A lysine on one of the target's helices sat among aromatic rings and aspartates from the antibody's heavy chain, which packed against it and paired with its charge. The target was a carbohydrate kinase PfkB domain-containing protein from Oliverpabstia intestinalis, possibly a single domain of it, and the binder was an antibody Fv.

Target sequence: MRLAAIGDNCVDFYEKQGWAYPGGNAVNVAAYGRQLGMDAAYLGWIGTDNFGDMMQEKLKEQDVETVRMQRKQGKTAITYIELLDGDRKFGEDFLNVLEGFQLSDGDLQYLAGFLNKALEGEPLKRCMEAGAKKAALTISHFGAW

Starting design: VH: QVQLQESGPGLVAPSQSLSITCTVSGFSLTSAKVNWVRQPPGKGLEWLGMIWYDGDTYYNSALKSRLSISKDNSKSQVFLKMNSLHTDDTARYYCARLKPLRLAYWGQGTTVTVSS VL: DIVLTQSPASLSASVGETVTITCRASGNIYELIAWYQQKQGKSPQLLVYYADYLEDGVPSRFSGSGSGTQYSLKINSLQPDDFGSYYCQHRYGPPLTFGGGTKLEIK

Predicted structure:
Amino acid sequence: MRLAAIGDNCVDFYEKQGWAYPGGNAVNVAAYGRQLGMDAAYLGWIGTDNFGDMMQEKLKEQDVETVRMQRKQGKTAITYIELLDGDRKFGEDFLNVLEGFQLSDGDLQYLAGFLNKALEGEPLKRCMEAGAKKAALTISHFGAW
Amino acid sequence: QVQLQESGPGLVAPSQSLSITCTVSGFSLTSAKVNWVRQPPGKGLEWLGMIWYDGDTYYNSALKSRLSISKDNSKSQVFLKMNSLHTDDTARYYCARLKPLRLAYWGQGTTVTVSS
Amino acid sequence: DIVLTQSPASLSASVGETVTITCRASGNIYELIAWYQQKQGKSPQLLVYYADYLEDGVPSRFSGSGSGTQYSLKINSLQPDDFGSYYCQHRYGPPLTFGGGTKLEIK
């Protein structure tokens, strides 16, 4: 089973503790999918900063495909988080490079190929060639979870 | 309009305690983080500590045993107390509001002289 | 604790010159650094935060740069109003230490 997660990422910054971790809903779904034994890819934008380096490195350590995790000039998104009696309280966000996030034709081709390759068990080349025909079907499988 | 104003004793004898009040307006201490910074004459800025909106405090490691920061949310006041003063504690003392990534709002500072 | 080593400690320059002040951190601070200007007898004023974001109202002749452990503040075309002291401060969690400062004096 293959899973593609799109868009939302940030560094979760715990200011009191000086801790920084990868976060964001789409990034977490991709990482969790890998932990469940799925092939997973993440598509989105990170900055050219050190937090961008950290995000990419951590996703690679989880074996998430990052071919469409693109570096955009600027800062990676960051969310301030506090621990209050063990619970997470979300503070101020800075979307930074994500303010302009859009899927390109290349992203759509990758999605179609990646998800089609997973369903058919075909090489990457065939996934790219078949991708546009099946992109809508594969995307709707995500909503059936 | 965000404002911070320090009020302190001016002159204090060695071995005594220092108490400085930071009075704030234009924001609530229940949603803010306040820092204390000092500057000895002719020297650089030294971070002393901070208090979070929930009352948690953090201190300069070298001064921790002598420092206490507290607040009264209803009076819009933050307090700095320093015990066992030395002449080296002579400085201008500032309070400043912490915003994410920066200290954006500073008080005018109050000068404290520690002298016999 | 993160230690910030700021250099030079003092600098003399003429109006119109371009100067650069550096700040080295003892560990990676992920661009979580701010720069402050302090004029004689005044409170510090924020210039730059997040390494290269310019605070509203600060002239564009000020710029910050750097990553990891190495950071700089650049002042193009010095004006008479730019003389004073400059401080870096990291924001990567308490203690939020300052650099030692740079005194910028008119030649």

All structures here were modelled, and every binding effect is a prediction, not a measurement. Residues are numbered sequentially along each chain, without an antibody numbering scheme. Each mutant was compared with the parent sequence, meaning the best design up to that point.

## Light Y92P

The computed result for light Y92P was weaker binding to the target. In CDR-L3, the tyrosine had rested against target F13 and G18 and hydrogen bonded to the G18 backbone. The mutant could not be placed reliably, but proline has neither an aromatic ring nor a hydrogen bond donor, so it probably could do neither job. The starting design remained the parent sequence.

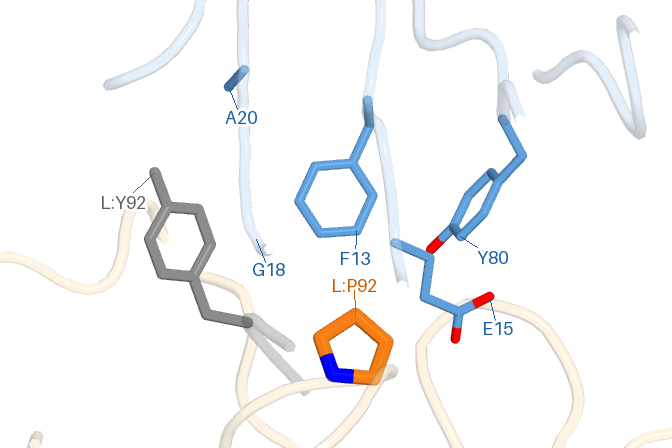
Light Y92P laid onto the earlier design's pose, with the old side chain gray, the new one orange, and target F13, E15, G18, A20 and Y80 blue. Here and below, any dashes link polar atoms that lie close in one sampled model; only those that persist from model to model count as bonds in the text.

## Light E31L

The predicted grip of the light E31L mutant loosened. This CDR-L1 glutamate lay close to the like charge of target D49, but it also packed against target N50 and hydrogen bonded to its side chain and backbone. No dependable pose emerged for the mutant. Leucine's inability to make side-chain hydrogen bonds may have outweighed any relief from repulsion, and the mutation was dropped.

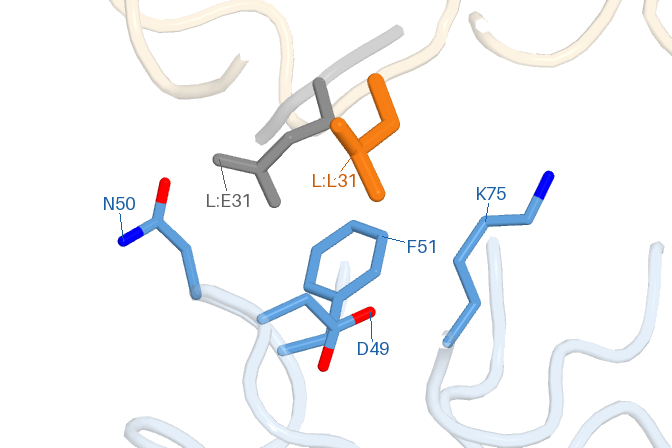
Light E31L with target D49, N50, F51 and K75.

## Heavy L101P

According to the structural model, heavy L101P increased binding. The CDR-H3 leucine had packed against target Y80 and made a backbone hydrogen bond to it, whereas proline lay against target F94. Neighbouring heavy P100 lost its contacts with target E92 and F94, and light Y50 gained one with target I78. This exchange did not obviously explain the gain, though consecutive prolines may have stiffened the loop in a suitable shape. The mutation was carried forward.

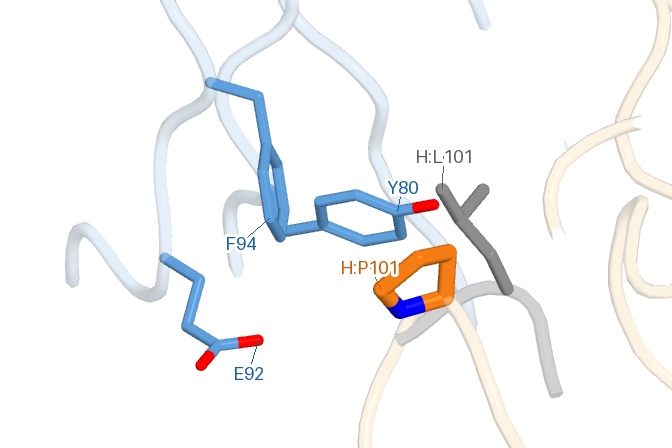
Heavy L101P with target Y80, E92 and F94.

## Light Y30V

When light Y30V was applied, binding was expected to weaken sharply. The CDR-L1 tyrosine had lain against target N50 and F51. Valine is short and branched, and probably could not cover the same surface, although the mutant's position was too uncertain to show this. The tyrosine stayed.

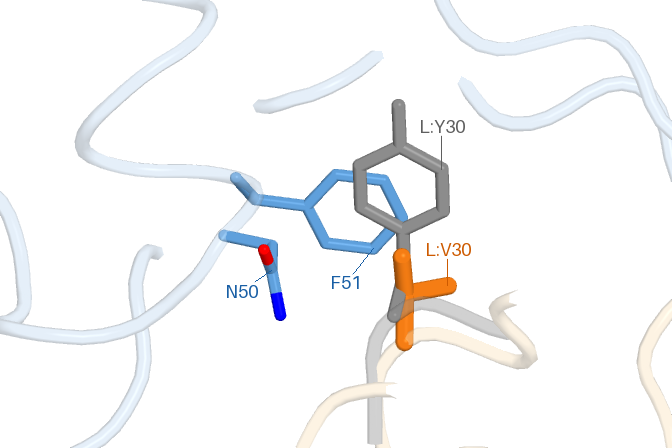
Light Y30V beside target N50 and F51.

## Heavy W52D

Judged against the parent sequence, heavy W52D conferred greatly diminished predicted binding. The broad CDR-H2 tryptophan had contacted target E15, K16 and E82. The model found no convincing arrangement for the mutant. Aspartate would remove most of that packing surface and put a negative charge near the target's glutamates, and either could have contributed. The mutation was discarded.

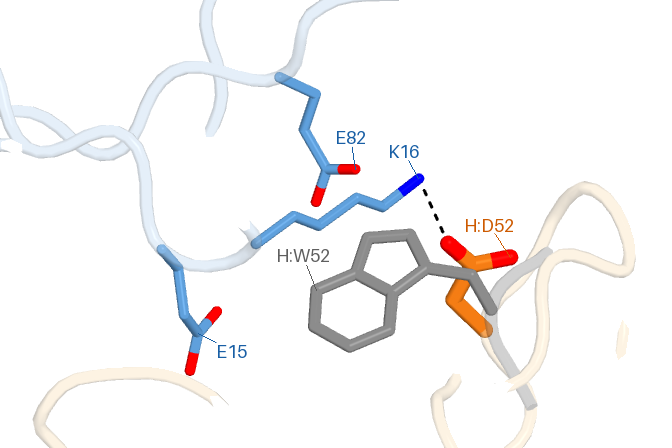
Heavy W52D with target E15, K16 and E82.

## Light R91H

For light R91H, the computation gave tighter binding. The CDR-L3 arginine had only grazed target F13 and E15, and histidine grazed F13 alone. Light E31 also lost its hydrogen bond to the target N50 side chain, so the contacts did not account for the improvement. The mutation joined heavy L101P in the parent sequence.

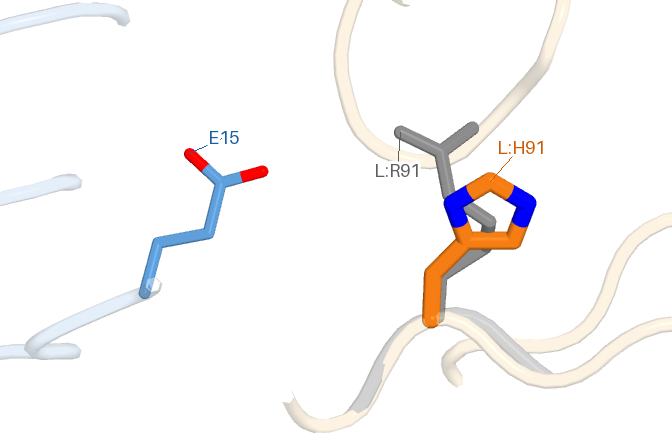
Light R91H near target E15.

## Heavy D56P and light Y30K

With heavy D56P and light Y30K together, the modelled grip loosened greatly. Heavy D56 in CDR-H2 had packed against target K16 and formed a salt bridge with it, while light Y30 had covered target N50 and F51. The mutant had no trustworthy pose. Removing the acid, the aromatic ring or both could have been responsible; the light Y30V result made the ring a plausible factor without settling the matter. Neither mutation was kept.

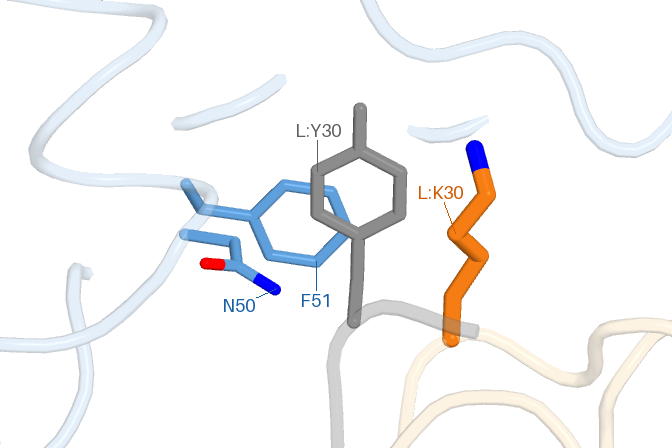
Light Y30K beside target N50 and F51.

## Light Y92H

The structural model indicated that light Y92H decreased binding. Histidine still met target F13, but lacked the tyrosine's packing and hydrogen bond at target G18. Light E31 also lost its bond to the target N50 backbone. The smaller ring seemed too short to serve both F13 and G18, and the parent sequence kept its tyrosine.

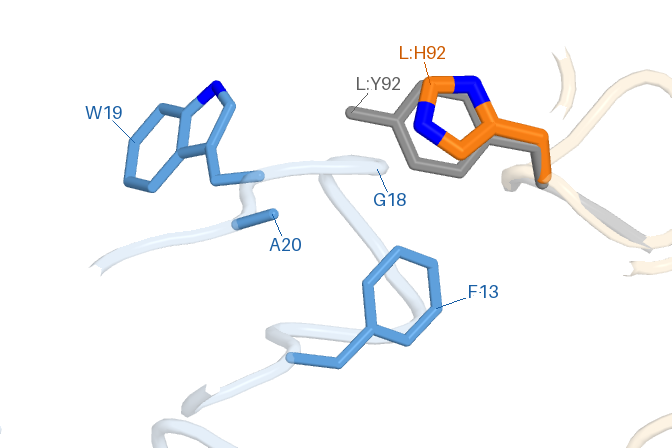
Light Y92H with target F13, G18, W19 and A20.

## Heavy P100I

With heavy P100I in place, binding was expected to persist about unchanged. The CDR-H3 proline had rested on target Y80, and isoleucine kept that contact while reaching target E15 and F94. The wider contact brought no clear benefit, perhaps because it was offset by the loss of proline's rigidity. The mutation was not adopted.

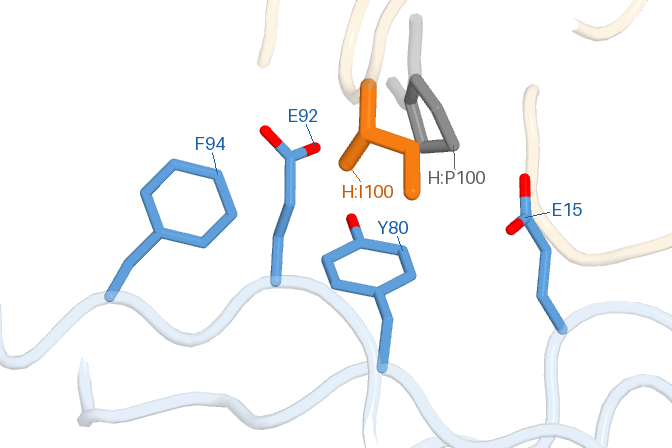
Heavy P100I with target E15, Y80, E92 and F94.

## Heavy L98N

Relative to the parent sequence, heavy L98N conferred essentially no change in predicted binding. At this CDR-H3 position, both leucine and asparagine merely brushed target E15. Elsewhere, heavy W52 gained a hydrogen bond to target E82, and light E31 and Y50 gained packing against target K75 and F94, respectively. In exchange, light E31 lost its bond to the target N50 backbone, light L32 left target F51, and light P94 left target K16. These shifts may have cancelled out, and the leucine stayed.

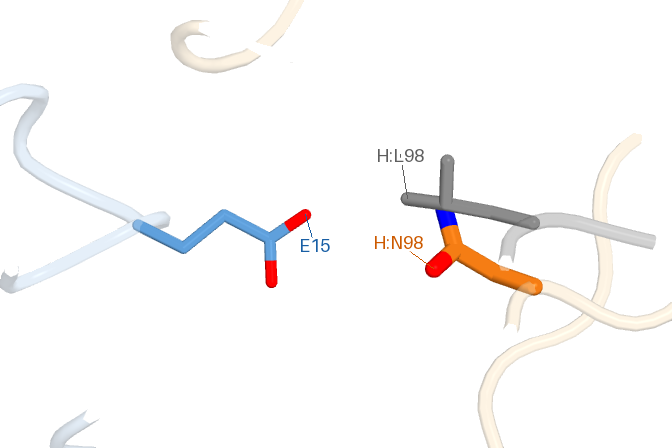
Heavy L98N near target E15.

## Light Y92W

Computed binding for light Y92W was about the same. Tryptophan preserved the packing against target F13 and G18 and the bond to the G18 backbone, and extended to target A20 and F51. Light E31 gained a salt bridge with target K75, and at target N50 a backbone hydrogen bond from light G68 appeared as the bond from light N28 disappeared. Taken with the proline and histidine mutants, this suggested that a large ring able to bond to G18 was sufficient, with further bulk adding little. The parent sequence was unchanged.

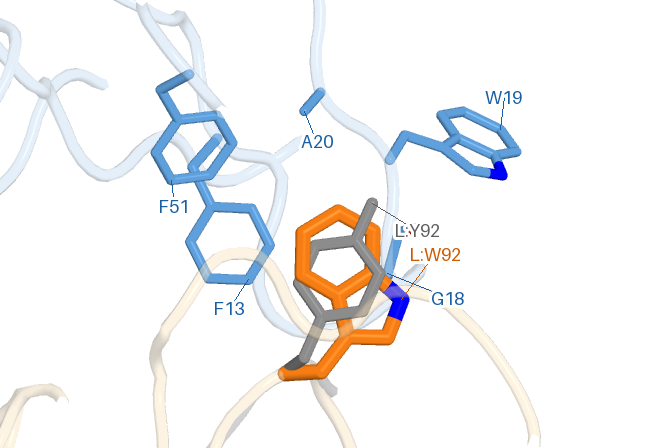
Light Y92W with target F13, G18, W19, A20 and F51.

## Light N28T and L32A

The mutant carrying light N28T and L32A had a far looser predicted grip. Within CDR-L1, N28 had hydrogen bonded to target N50, and L32 had nestled against target F13 and F51. The complex could not be modelled with confidence. Alanine may have left those rings poorly covered, and threonine may have missed the hydrogen bond, but the effects could not be separated. Both mutations were dropped.

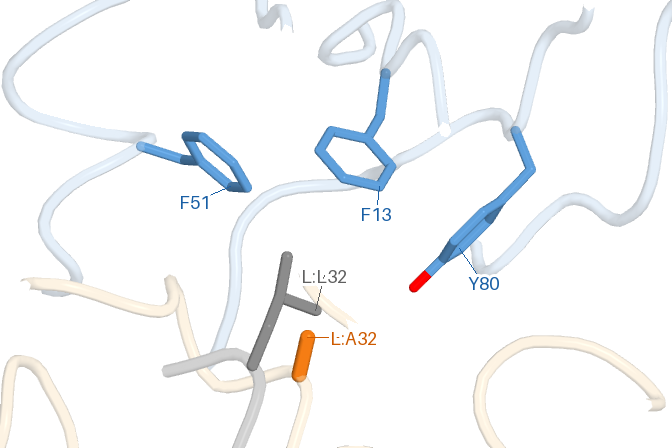
Light L32A with target F13, F51 and Y80.

## Light A51S and L96Y

According to the model, light A51S and L96Y together increased binding. Neither original residue had touched the target consistently. The new CDR-L2 serine just brushed target K75, while the CDR-L3 tyrosine hydrogen bonded to target E15. A tyrosine hydroxyl suits a carboxylate partner, making that bond a plausible contributor, but neither mutation was tested alone. Both entered the parent sequence.

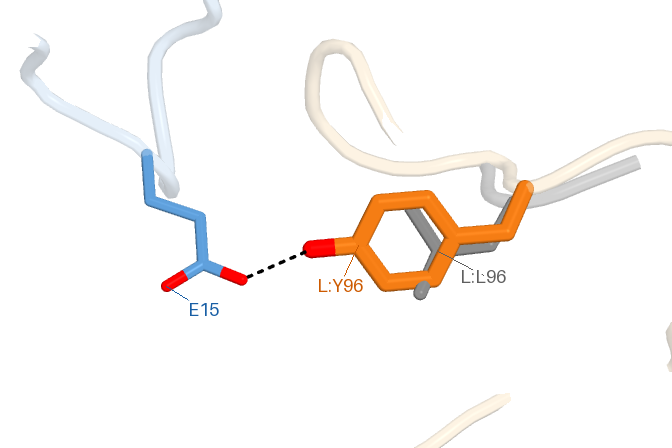
Light L96Y beside target E15.

## Heavy P100A

When heavy P100A was introduced, binding was predicted to weaken. Alanine still lay against target Y80, as proline had, but the hydrogen bond between light Y96 and target E15 disappeared. Since isoleucine had been tolerated in an earlier parent sequence, proline itself did not seem essential. Alanine, with neither its rigidity nor isoleucine's bulk, may have supported the surrounding interface less well. The proline was retained.

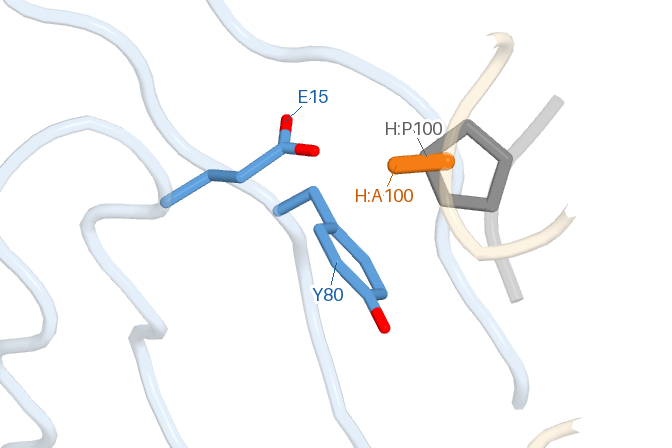
Heavy P100A with target E15 and Y80.

## Heavy P100F and light Y50E

Compared with the parent sequence, heavy P100F with light Y50E conferred much poorer computed binding. Phenylalanine gave up the proline's contact with target Y80 and only skimmed target E92. In CDR-L2, glutamate kept the backbone hydrogen bond to target K75 but lost the tyrosine's packing there, and formed no salt bridge despite its opposite charge. Light Y53 also lost its bond to target N96, while heavy K99 gained a salt bridge with target E92. Lost packing at either mutated position could have driven the decline, and neither mutation was kept.

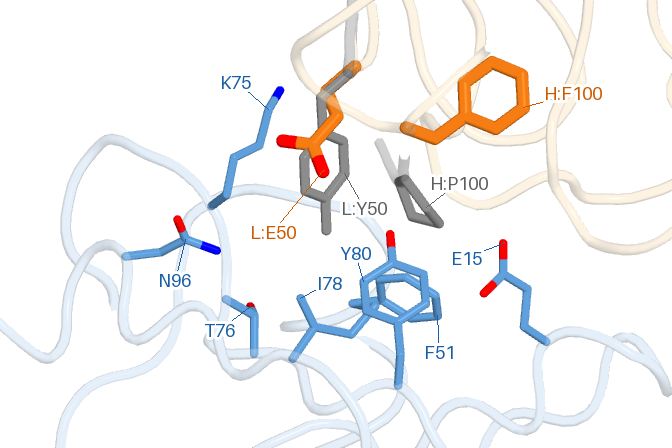
Light Y50E and heavy P100F with target E15, F51, K75, T76, I78, Y80 and N96.

## Light L32E

The computation for light L32E gave far weaker binding. Leucine had supplied a nonpolar surface for target F13 and F51. Although the mutant's pose was unresolved, a likely reason was the cost of stripping water from a carboxylate to press it against those rings. The leucine stayed.

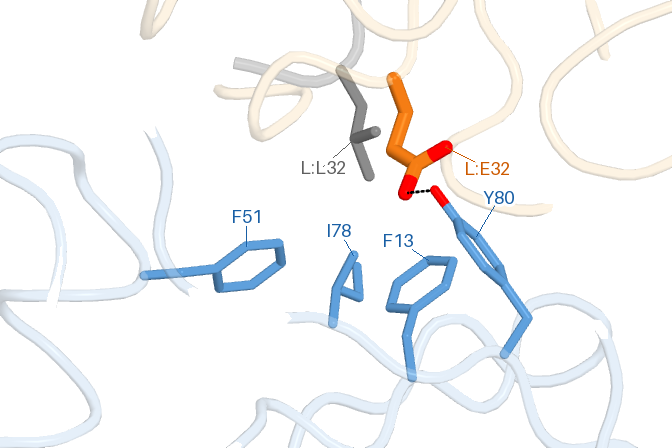
Light L32E with target F13, F51, I78 and Y80.

## The resulting design

The best design carried heavy L101P and light A51S, R91H and L96Y. Its predicted binding was far better than that of the starting design, and its interface was modelled with moderate confidence.

Final sequence: VH: QVQLQESGPGLVAPSQSLSITCTVSGFSLTSAKVNWVRQPPGKGLEWLGMIWYDGDTYYNSALKSRLSISKDNSKSQVFLKMNSLHTDDTARYYCARLKPPRLAYWGQGTTVTVSS VL: DIVLTQSPASLSASVGETVTITCRASGNIYELIAWYQQKQGKSPQLLVYYSDYLEDGVPSRFSGSGSGTQYSLKINSLQPDDFGSYYCQHHYGPPYTFGGGTKLEIK

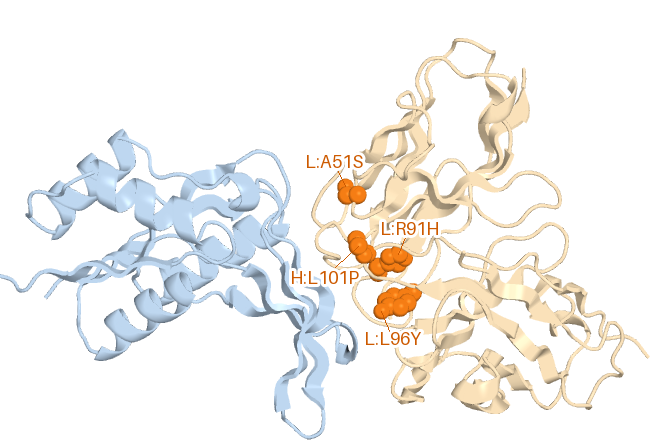
The whole final complex, with the target pale blue, the binder pale orange, and side chains that differ from the start as orange spheres.

## What the target wanted

The predictions favored hydrophobic cover for target F13 and F51: an aromatic ring at light 30, leucine at light 32, and tyrosine or tryptophan at light 92, where the side chain also bonded to the target G18 backbone. Beside target N50, they preferred a hydrogen bonding glutamate to leucine at light 31, despite nearby target D49.

Around target E15, K16 and E82, they favored the broad ring of heavy W52. The salt bridges from heavy K33 to target E15 and from heavy D54 and D56 to target K16 remained in the best design, though none was tested in isolation. Histidine was preferred to arginine at light 91 for reasons the contacts left unclear, and light S51 and Y96 were favored as a pair.

Against target Y80 and F94, the models favored proline or isoleucine at heavy 100 and proline at heavy 101. The best design also held target K75 with the rings of light Y50 and Y53 and the charge of light D52. The predictions argued against shrinking the aromatics at heavy 52, light 30 and light 92, trimming heavy 100 to alanine, or putting acids in place of packing residues such as heavy W52 and light L32.